# Mutating a minibinder against acylphosphatase

The target was acylphosphatase.

Target sequence: MVKIGGKFLIKGTVQGVFFRNFCKESADSLNLKGYVRNLESGEVEVYAEGDKENLAKLEAILKQGPPHAQIRELKIEEKKWSGEFKDFKVIRF

Starting binder sequence: MEEELREIERLLEELRRRARSPAARARLAFLEYMYRIIRNNEPEVEREDIEYLLRIVEAEARR

The two are predicted to dock like this:
Amino acid sequence: MVKIGGKFLIKGTVQGVFFRNFCKESADSLNLKGYVRNLESGEVEVYAEGDKENLAKLEAILKQGPPHAQIRELKIEEKKWSGEFKDFKVIRF
Amino acid sequence: MEEELREIERLLEELRRRARSPAARARLAFLEYMYRIIRNNEPEVEREDIEYLLRIVEAEARR
Repeated sequence: MVKIGGKFLIKGTVQGVFFRNFCKESADSLNLKGYVRNLESGEVEVYAEGDKENLAKLEAILKQGPPHAQIRELKIEEKKWSGEFKDFKVIRF
Repeated sequence: MEEELREIERLLEELRRRARSPAARARLAFLEYMYRIIRNNEPEVEREDIEYLLRIVEAEARR
């Protein structure tokens, strides 16, 4: 099993409470650890790490987005697995 | 804000009474899930979140 990290930058109708909870529930279902947070730019940042196959599944889920969300752009950068996260958190600042 | 939440509840109640098809039931289930997110995250919820949900519930009711 290959473990990696991925940093997602997401543009769209993505800054509300619904999208952040969607990200957390999706990551939890795939046993991925990390965080989601709003950026001042209006983008949402998701960092997730764990099994490479599950990270690929998360990418597909986020590209589709939840109902009623418009995902205009999703960029992903592969990262080394850090092992520093014990769960997936919504960051609220 | 409270007026919008009451309207959402009223419309969801109406939709529960009339949703018959599997597709309509699935759409309703997702709207009810969104409403639970609002209620479970009240300190974090903004006016824009509530207005967004009201808009899509109203659109469903107009179907």

All structures and effects described here came from comparing computed models of the complex, and none was measured.

## Helix 2 opposite the target's Glu25

The first mutant changed the binder's Tyr33 to Trp and was predicted to bind more tightly than the starting design. The tyrosine, on helix 2, had rested against the target's Glu25 and formed a hydrogen bond with it. Tryptophan kept both interactions and also reached the target's Phe18 and Phe22, while the binder's Phe30 gained contact with the target's Pro66. The indole probably suited this site because it combines a hydrogen bond donor with a ring system broad enough to meet the aromatic residues. This mutant became the running best.

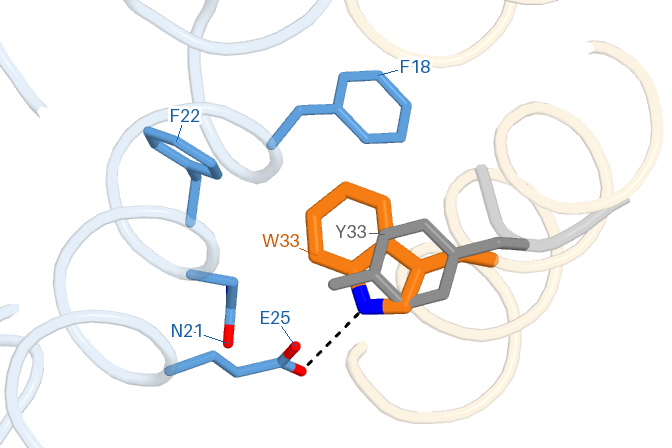
Tyr33 to Trp, with the old side chain in gray, the new one in orange, and the target's Phe18, Asn21, Phe22 and Glu25 in blue. Here and below, any dashes link polar atoms that lie close in one sampled model; the text counts only contacts that most of the models share.

## Helix 3 and the loop before it

Mutating Glu48 to Arg, on the binder's helix 3, left predicted binding about the same. The glutamate had made no lasting contact with the target, and the arginine only grazed the target's Gln15. The position apparently lay too near the rim for a charge reversal alone to matter, and the mutation was not kept.

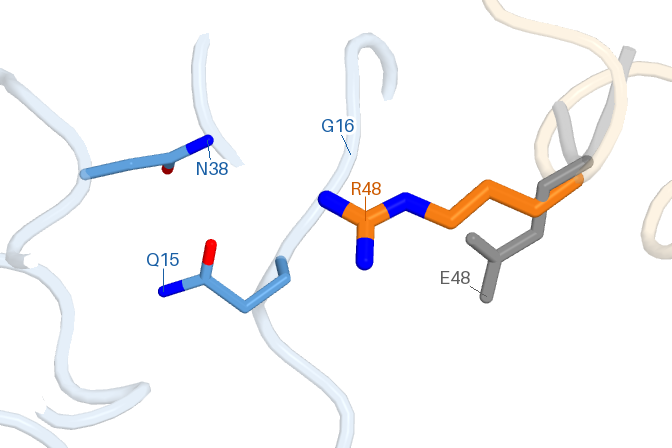
Glu48 to Arg, shown with the target's Gln15, Gly16 and Asn38.

The next mutant combined Pro43 to Ala, Glu48 to Arg and Tyr52 to Phe, and the set was predicted to be helpful. In the binder's loop, Ala43 brushed the target's Arg92, where proline had made no steady contact. Arg48 now formed a hydrogen bond to the backbone of the target's Gln15. On helix 3, Phe52 kept the tyrosine's contact with the target's Phe18 but, lacking a hydroxyl, lay against the target's His68 instead of bonding to its backbone.

Arg48 had made little difference alone, and the other mutations were never tried separately, so the gain could not be assigned to any one of them. All three passed into the running best.

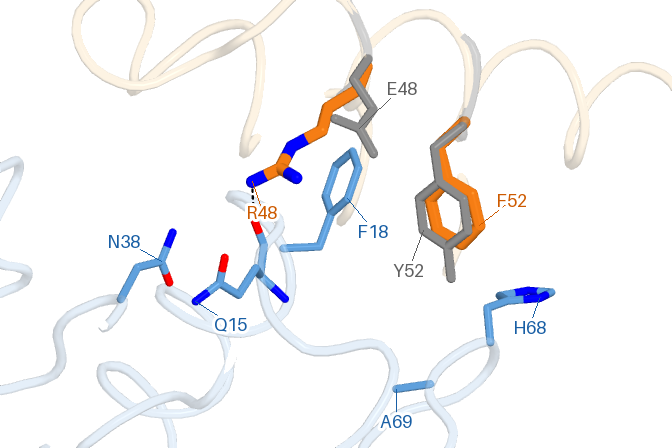
Tyr52 to Phe and Glu48 to Arg, with the target's Gln15, Phe18, Asn38, His68 and Ala69.

## Side chains around the target's Val17 and Phe18

With Trp33 changed to Phe, the binder was predicted to bind far more weakly. Phenylalanine still touched the target's Glu25, but it could not form the hydrogen bond and no longer reached the target's Phe18 or Phe22. An aromatic ring alone therefore seemed insufficient, although the value of the indole's size could not be separated from that of its donor group. Trp33 stayed.

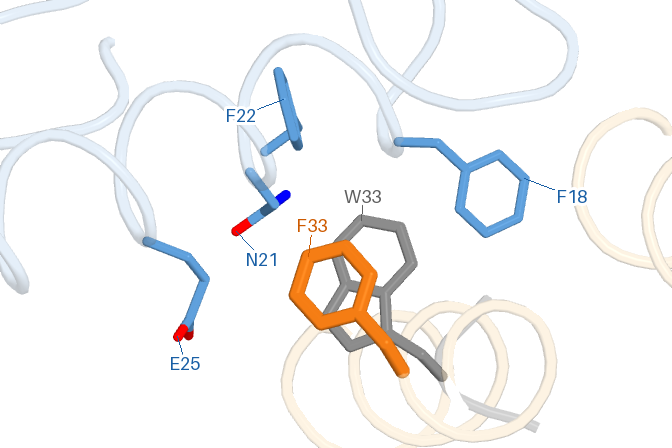
Trp33 to Phe, shown with the target's Phe18, Asn21, Phe22 and Glu25.

The mutation of Asp49 to Ile, on helix 3, was predicted to be very harmful. The aspartate had nestled against the target's Val17 and Phe18 and formed a hydrogen bond with the backbone of Val17. With isoleucine, the binder could not be placed on the target with confidence. Val17 lies at the start of a target helix, where exposed backbone NH groups commonly welcome a carboxylate, so a hydrocarbon side chain may have left such a group without a partner. The mutant was discarded.

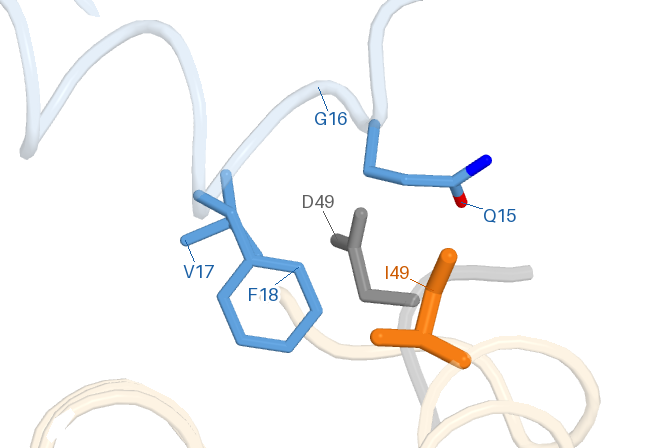
Asp49 to Ile, with the target's Gln15, Gly16, Val17 and Phe18.

Changing the binder's Asp49 to Val also gave much weaker predicted binding. Again no reliable arrangement of the complex emerged. Valine is smaller than isoleucine but equally unable to accept a hydrogen bond through its side chain, which suggested that the lost polar group mattered more than added bulk. The running best kept Asp49.

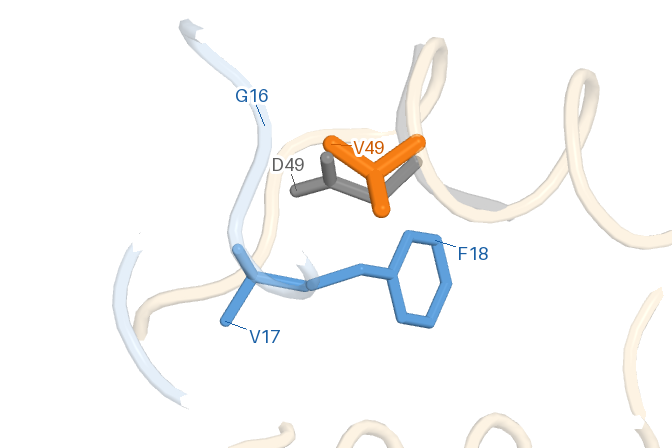
Asp49 to Val, overlaid on the earlier design's pose, with the target's Gly16, Val17 and Phe18.

## The connecting loop and its flanking helices

The mutant carrying Asn41 to His, in the loop after helix 2, was predicted to bind more tightly. Asparagine had only skimmed the target's Val17 and Asn21, whereas histidine settled against Asn21. Its flat, polar ring plausibly offered more packing surface while remaining compatible with an amide neighbor. His41 joined the running best.

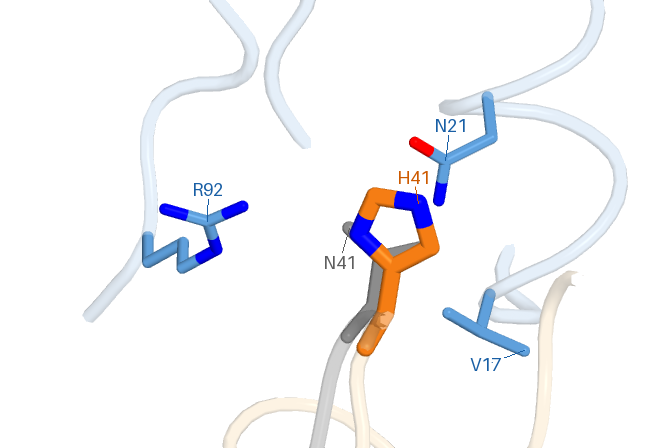
Asn41 to His, shown with the target's Val17, Asn21 and Arg92.

Together, Met34 to Val, Ile38 to Met and Glu44 to Trp were predicted to be strongly harmful. Met34 and Ile38, on helix 2, had both pressed against the target's Phe18. The loop residue Glu44 had lain against the target's Val17 and Arg92, with salt bridges to its Arg20 and Arg92 and a hydrogen bond to its Asn21. The mutant yielded no trustworthy model of the complex and was dropped. Lost charge pairing, disturbed packing or both could have been responsible.

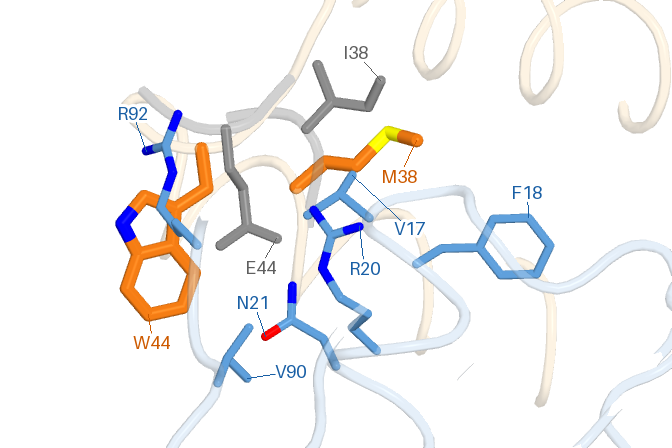
Glu44 to Trp and Ile38 to Met, with the target's Val17, Phe18, Arg20, Asn21, Val90 and Arg92.

Another combination, Trp33 to Val, Glu44 to Tyr and Asp49 to Ile, was predicted to bind much more weakly. It removed the indole that met the target's Phe18, Phe22 and Glu25, along with the carboxylates that engaged its arginines and Val17 backbone. The binder's position became uncertain. Because Asp49 to Ile had been very damaging alone, the result said little about the other two mutations. None was retained.

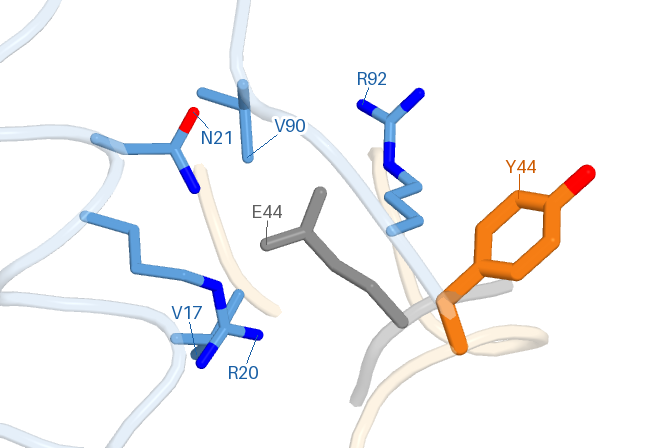
Glu44 to Tyr, overlaid on the earlier design's pose, with the target's Val17, Arg20, Asn21, Val90 and Arg92.

## The hydrophobic face of helix 2

Shortening the binder's Ile37 to Val was predicted to be harmless, though it brought no gain. Valine preserved the packing against the target's Val17, Phe18 and Asn21, as might be expected of a similar branched hydrocarbon. The salt bridge between the binder's Glu44 and the target's Arg20 disappeared without evident cost. The running best kept isoleucine.

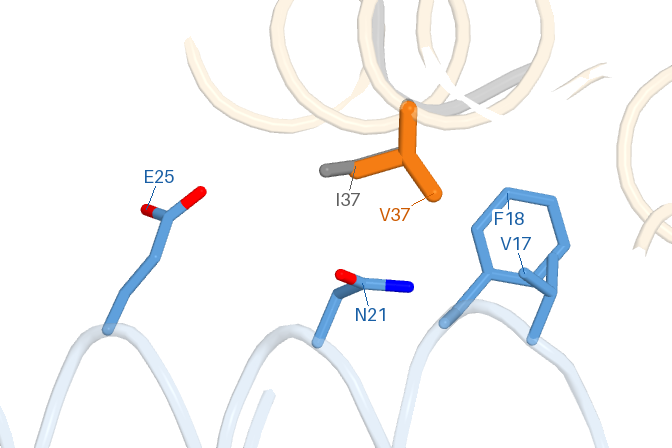
Ile37 to Val, shown with the target's Val17, Phe18, Asn21 and Glu25.

Predicted binding hardly changed when the binder's Phe30 was mutated to Thr. The phenyl ring had spanned Pro66, Pro67 and His68 in a target loop, while threonine reached only Pro67. The lost contacts apparently contributed little, a reminder that touching the target does not make a side chain essential. Phe30 remained in place.

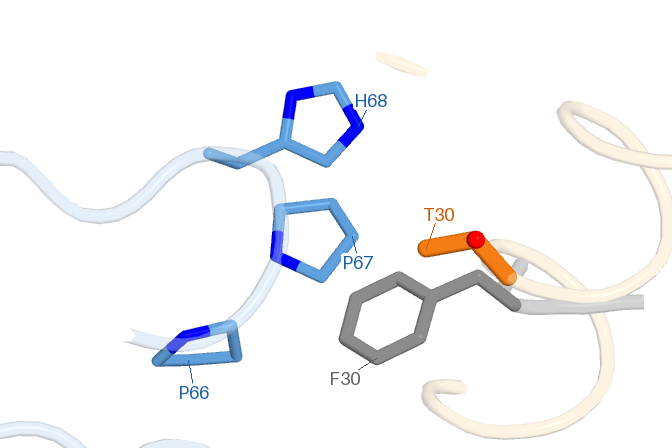
Phe30 to Thr, with the target's Pro66, Pro67 and His68.

The mutation of Ile37 to Asn was predicted to weaken binding greatly. Asparagine kept contact with the target's Phe18 and formed a hydrogen bond to its Asn21, but gave up the packing against Val17 and Asn21. The binder's Glu44 also lost its own hydrogen bond to Asn21. Since valine had been tolerated, the likely problem was a polar amide in a place suited to hydrocarbon, for which the new bond did not compensate. The mutant was set aside.

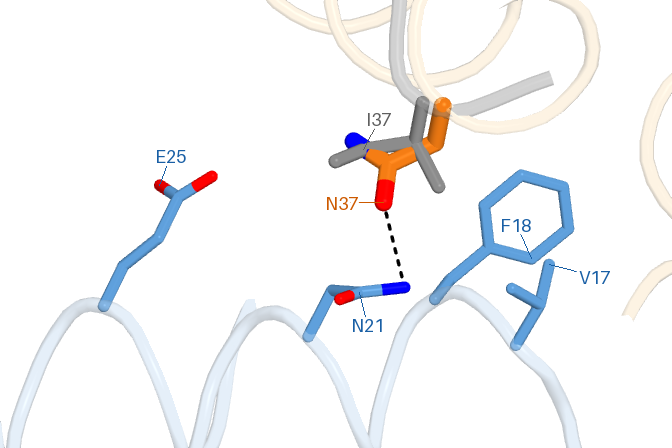
Ile37 to Asn, shown with the target's Val17, Phe18, Asn21 and Glu25.

Changing the binder's Met34 to Phe was predicted to be severely harmful. Methionine had lain against the target's Phe18, and its replacement left no dependable bound structure to inspect. One possible reason was that a flexible, unbranched chain could fit around Phe18 where a rigid ring could not. Met34 was kept.

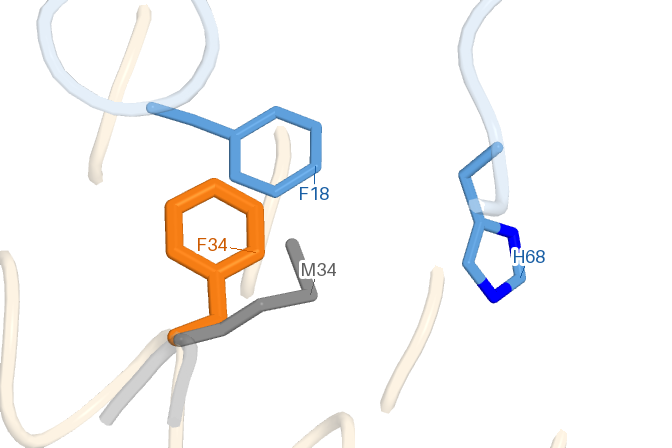
Met34 to Phe, with the target's Phe18 and His68.

## Helices 2 and 3, in and around the contact surface

The mutant with Val57 changed to Ile, on helix 3, was predicted to bind more tightly. Neither side chain made steady contact with the target, so the contacts did not explain the gain. An effect on the binder's own packing or helix stability was possible but unproven. This mutant became the running best.

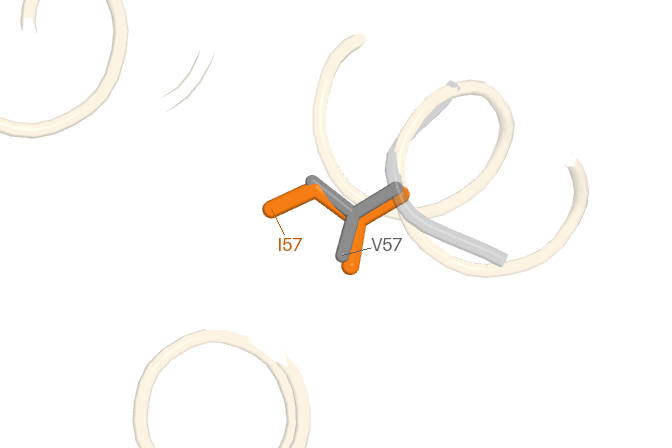
Val57 to Ile, with no target residue near enough to be drawn.

A mutant combining Ile37 to Leu, Ile38 to Val and Asp49 to Glu was predicted to bind far more weakly. Leu37 kept contact with the target's Phe18 and Asn21 but lost Val17, while Val38 still met Phe18. The longer Glu49 lay against the target's Gly16 and Phe18, and its hydrogen bond moved from the backbone of Val17 to that of Phe18.

Elsewhere, the binder's Trp33 exchanged the target's Phe18 for Asn21, and its His41 and Glu44 lost their packing against the target's Asn21 and Val17, respectively. A new salt bridge from the binder's Glu46 to the target's Arg20 and a hydrogen bond from Arg48 to the target's Gln15 did not rescue the design. These conservative mutations seemed together to have shifted the fit, though none could be blamed individually, and all were discarded.

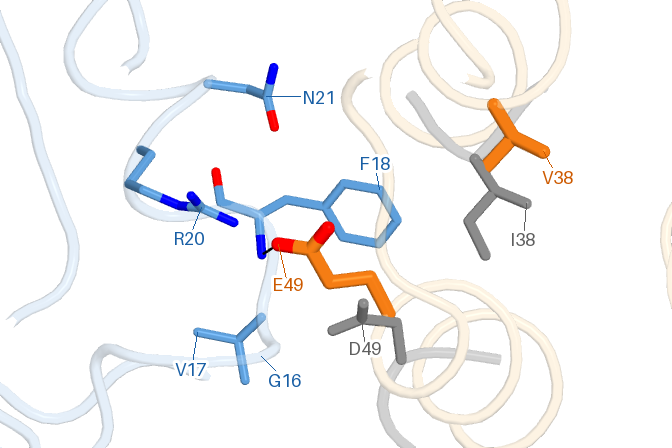
Asp49 to Glu and Ile38 to Val, with the target's Gly16, Val17, Phe18, Arg20 and Asn21.

Ile37 to Val was then tried on the running best that contained Ile57, and this time it was predicted to be harmful. Valine again touched the target's Val17, Phe18 and Asn21, and the binder's His41 even gained a hydrogen bond to Asn21, so the contacts offered no clear explanation. Tolerance of the smaller side chain may have depended on the rest of the sequence. Ile37 stayed.

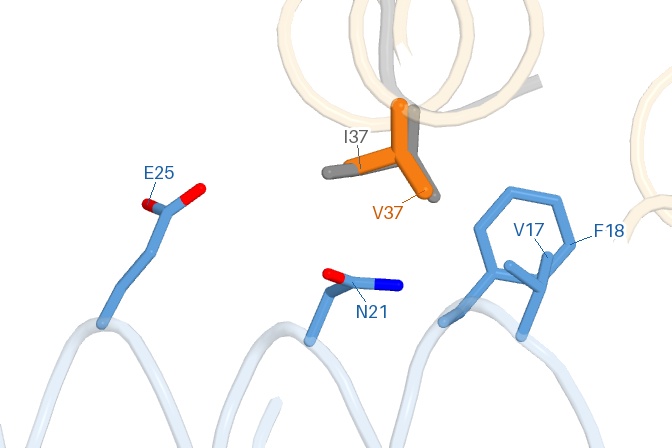
Ile37 to Val, with the target's Val17, Phe18, Asn21 and Glu25.

Mutating Asn40 to Glu, on helix 2, was predicted to be neutral. Neither residue engaged the target consistently. A salt bridge appeared between the binder's Arg36 and the target's Glu25 but brought no clear advantage, and the running best was unchanged.

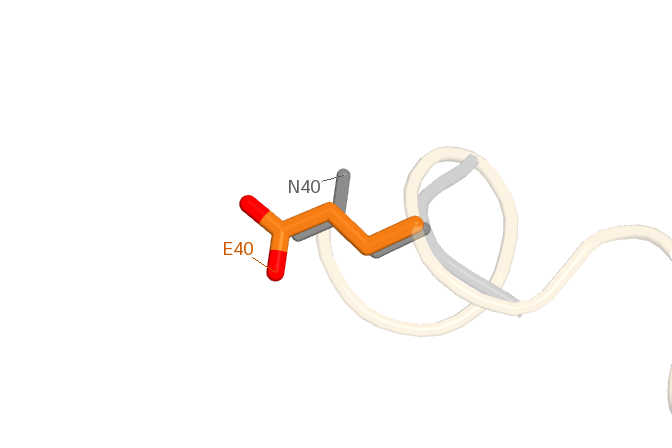
Asn40 to Glu, with no target residue close enough to appear.

## The whole interface

The best design overall carried Tyr33 to Trp, Asn41 to His, Pro43 to Ala, Glu48 to Arg, Tyr52 to Phe and Val57 to Ile. It was predicted to bind far more tightly than the starting design, and its interface was modelled with confidence.

Final binder sequence: MEEELREIERLLEELRRRARSPAARARLAFLEWMYRIIRNHEAEVERRDIEFLLRIIEAEARR

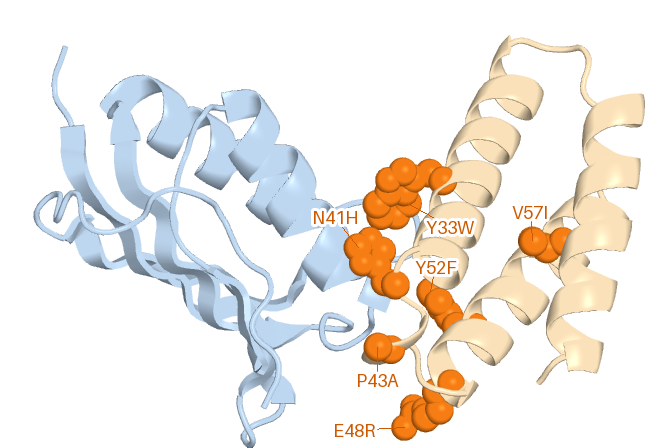
The final complex, with the target in pale blue, the binder in pale orange and the side chains that differ from the start as orange spheres.

The predictions favored a binder that surrounded the target's Val17 and Phe18 with closely fitting nonpolar side chains, here Met34, Ile37, Ile38, Val45 and Phe52. At binder position 33 they preferred tryptophan, which reached the target's Phe18 and Phe22 while bonding to its Glu25. At position 41 they preferred histidine to asparagine against the target's Asn21. Ile57 also helped, without steady target contact.

Acidic side chains accompanied this packing. The binder's Asp49, bonded to the target's Val17 backbone, had the firmest support. Glu44 appeared well matched to the target's Arg20 and Arg92, although it was only ever replaced alongside other residues. Positions 30, 40 and 48 tolerated the single mutations tried.

The changes to avoid, according to the predictions, were phenylalanine at 33 or 34, a polar amide at 37 and a branched hydrocarbon at 49, with valine at 37 a lesser risk. They favored preserving the snug fit around the target's Val17 and Phe18 over gaining polar contacts at its expense.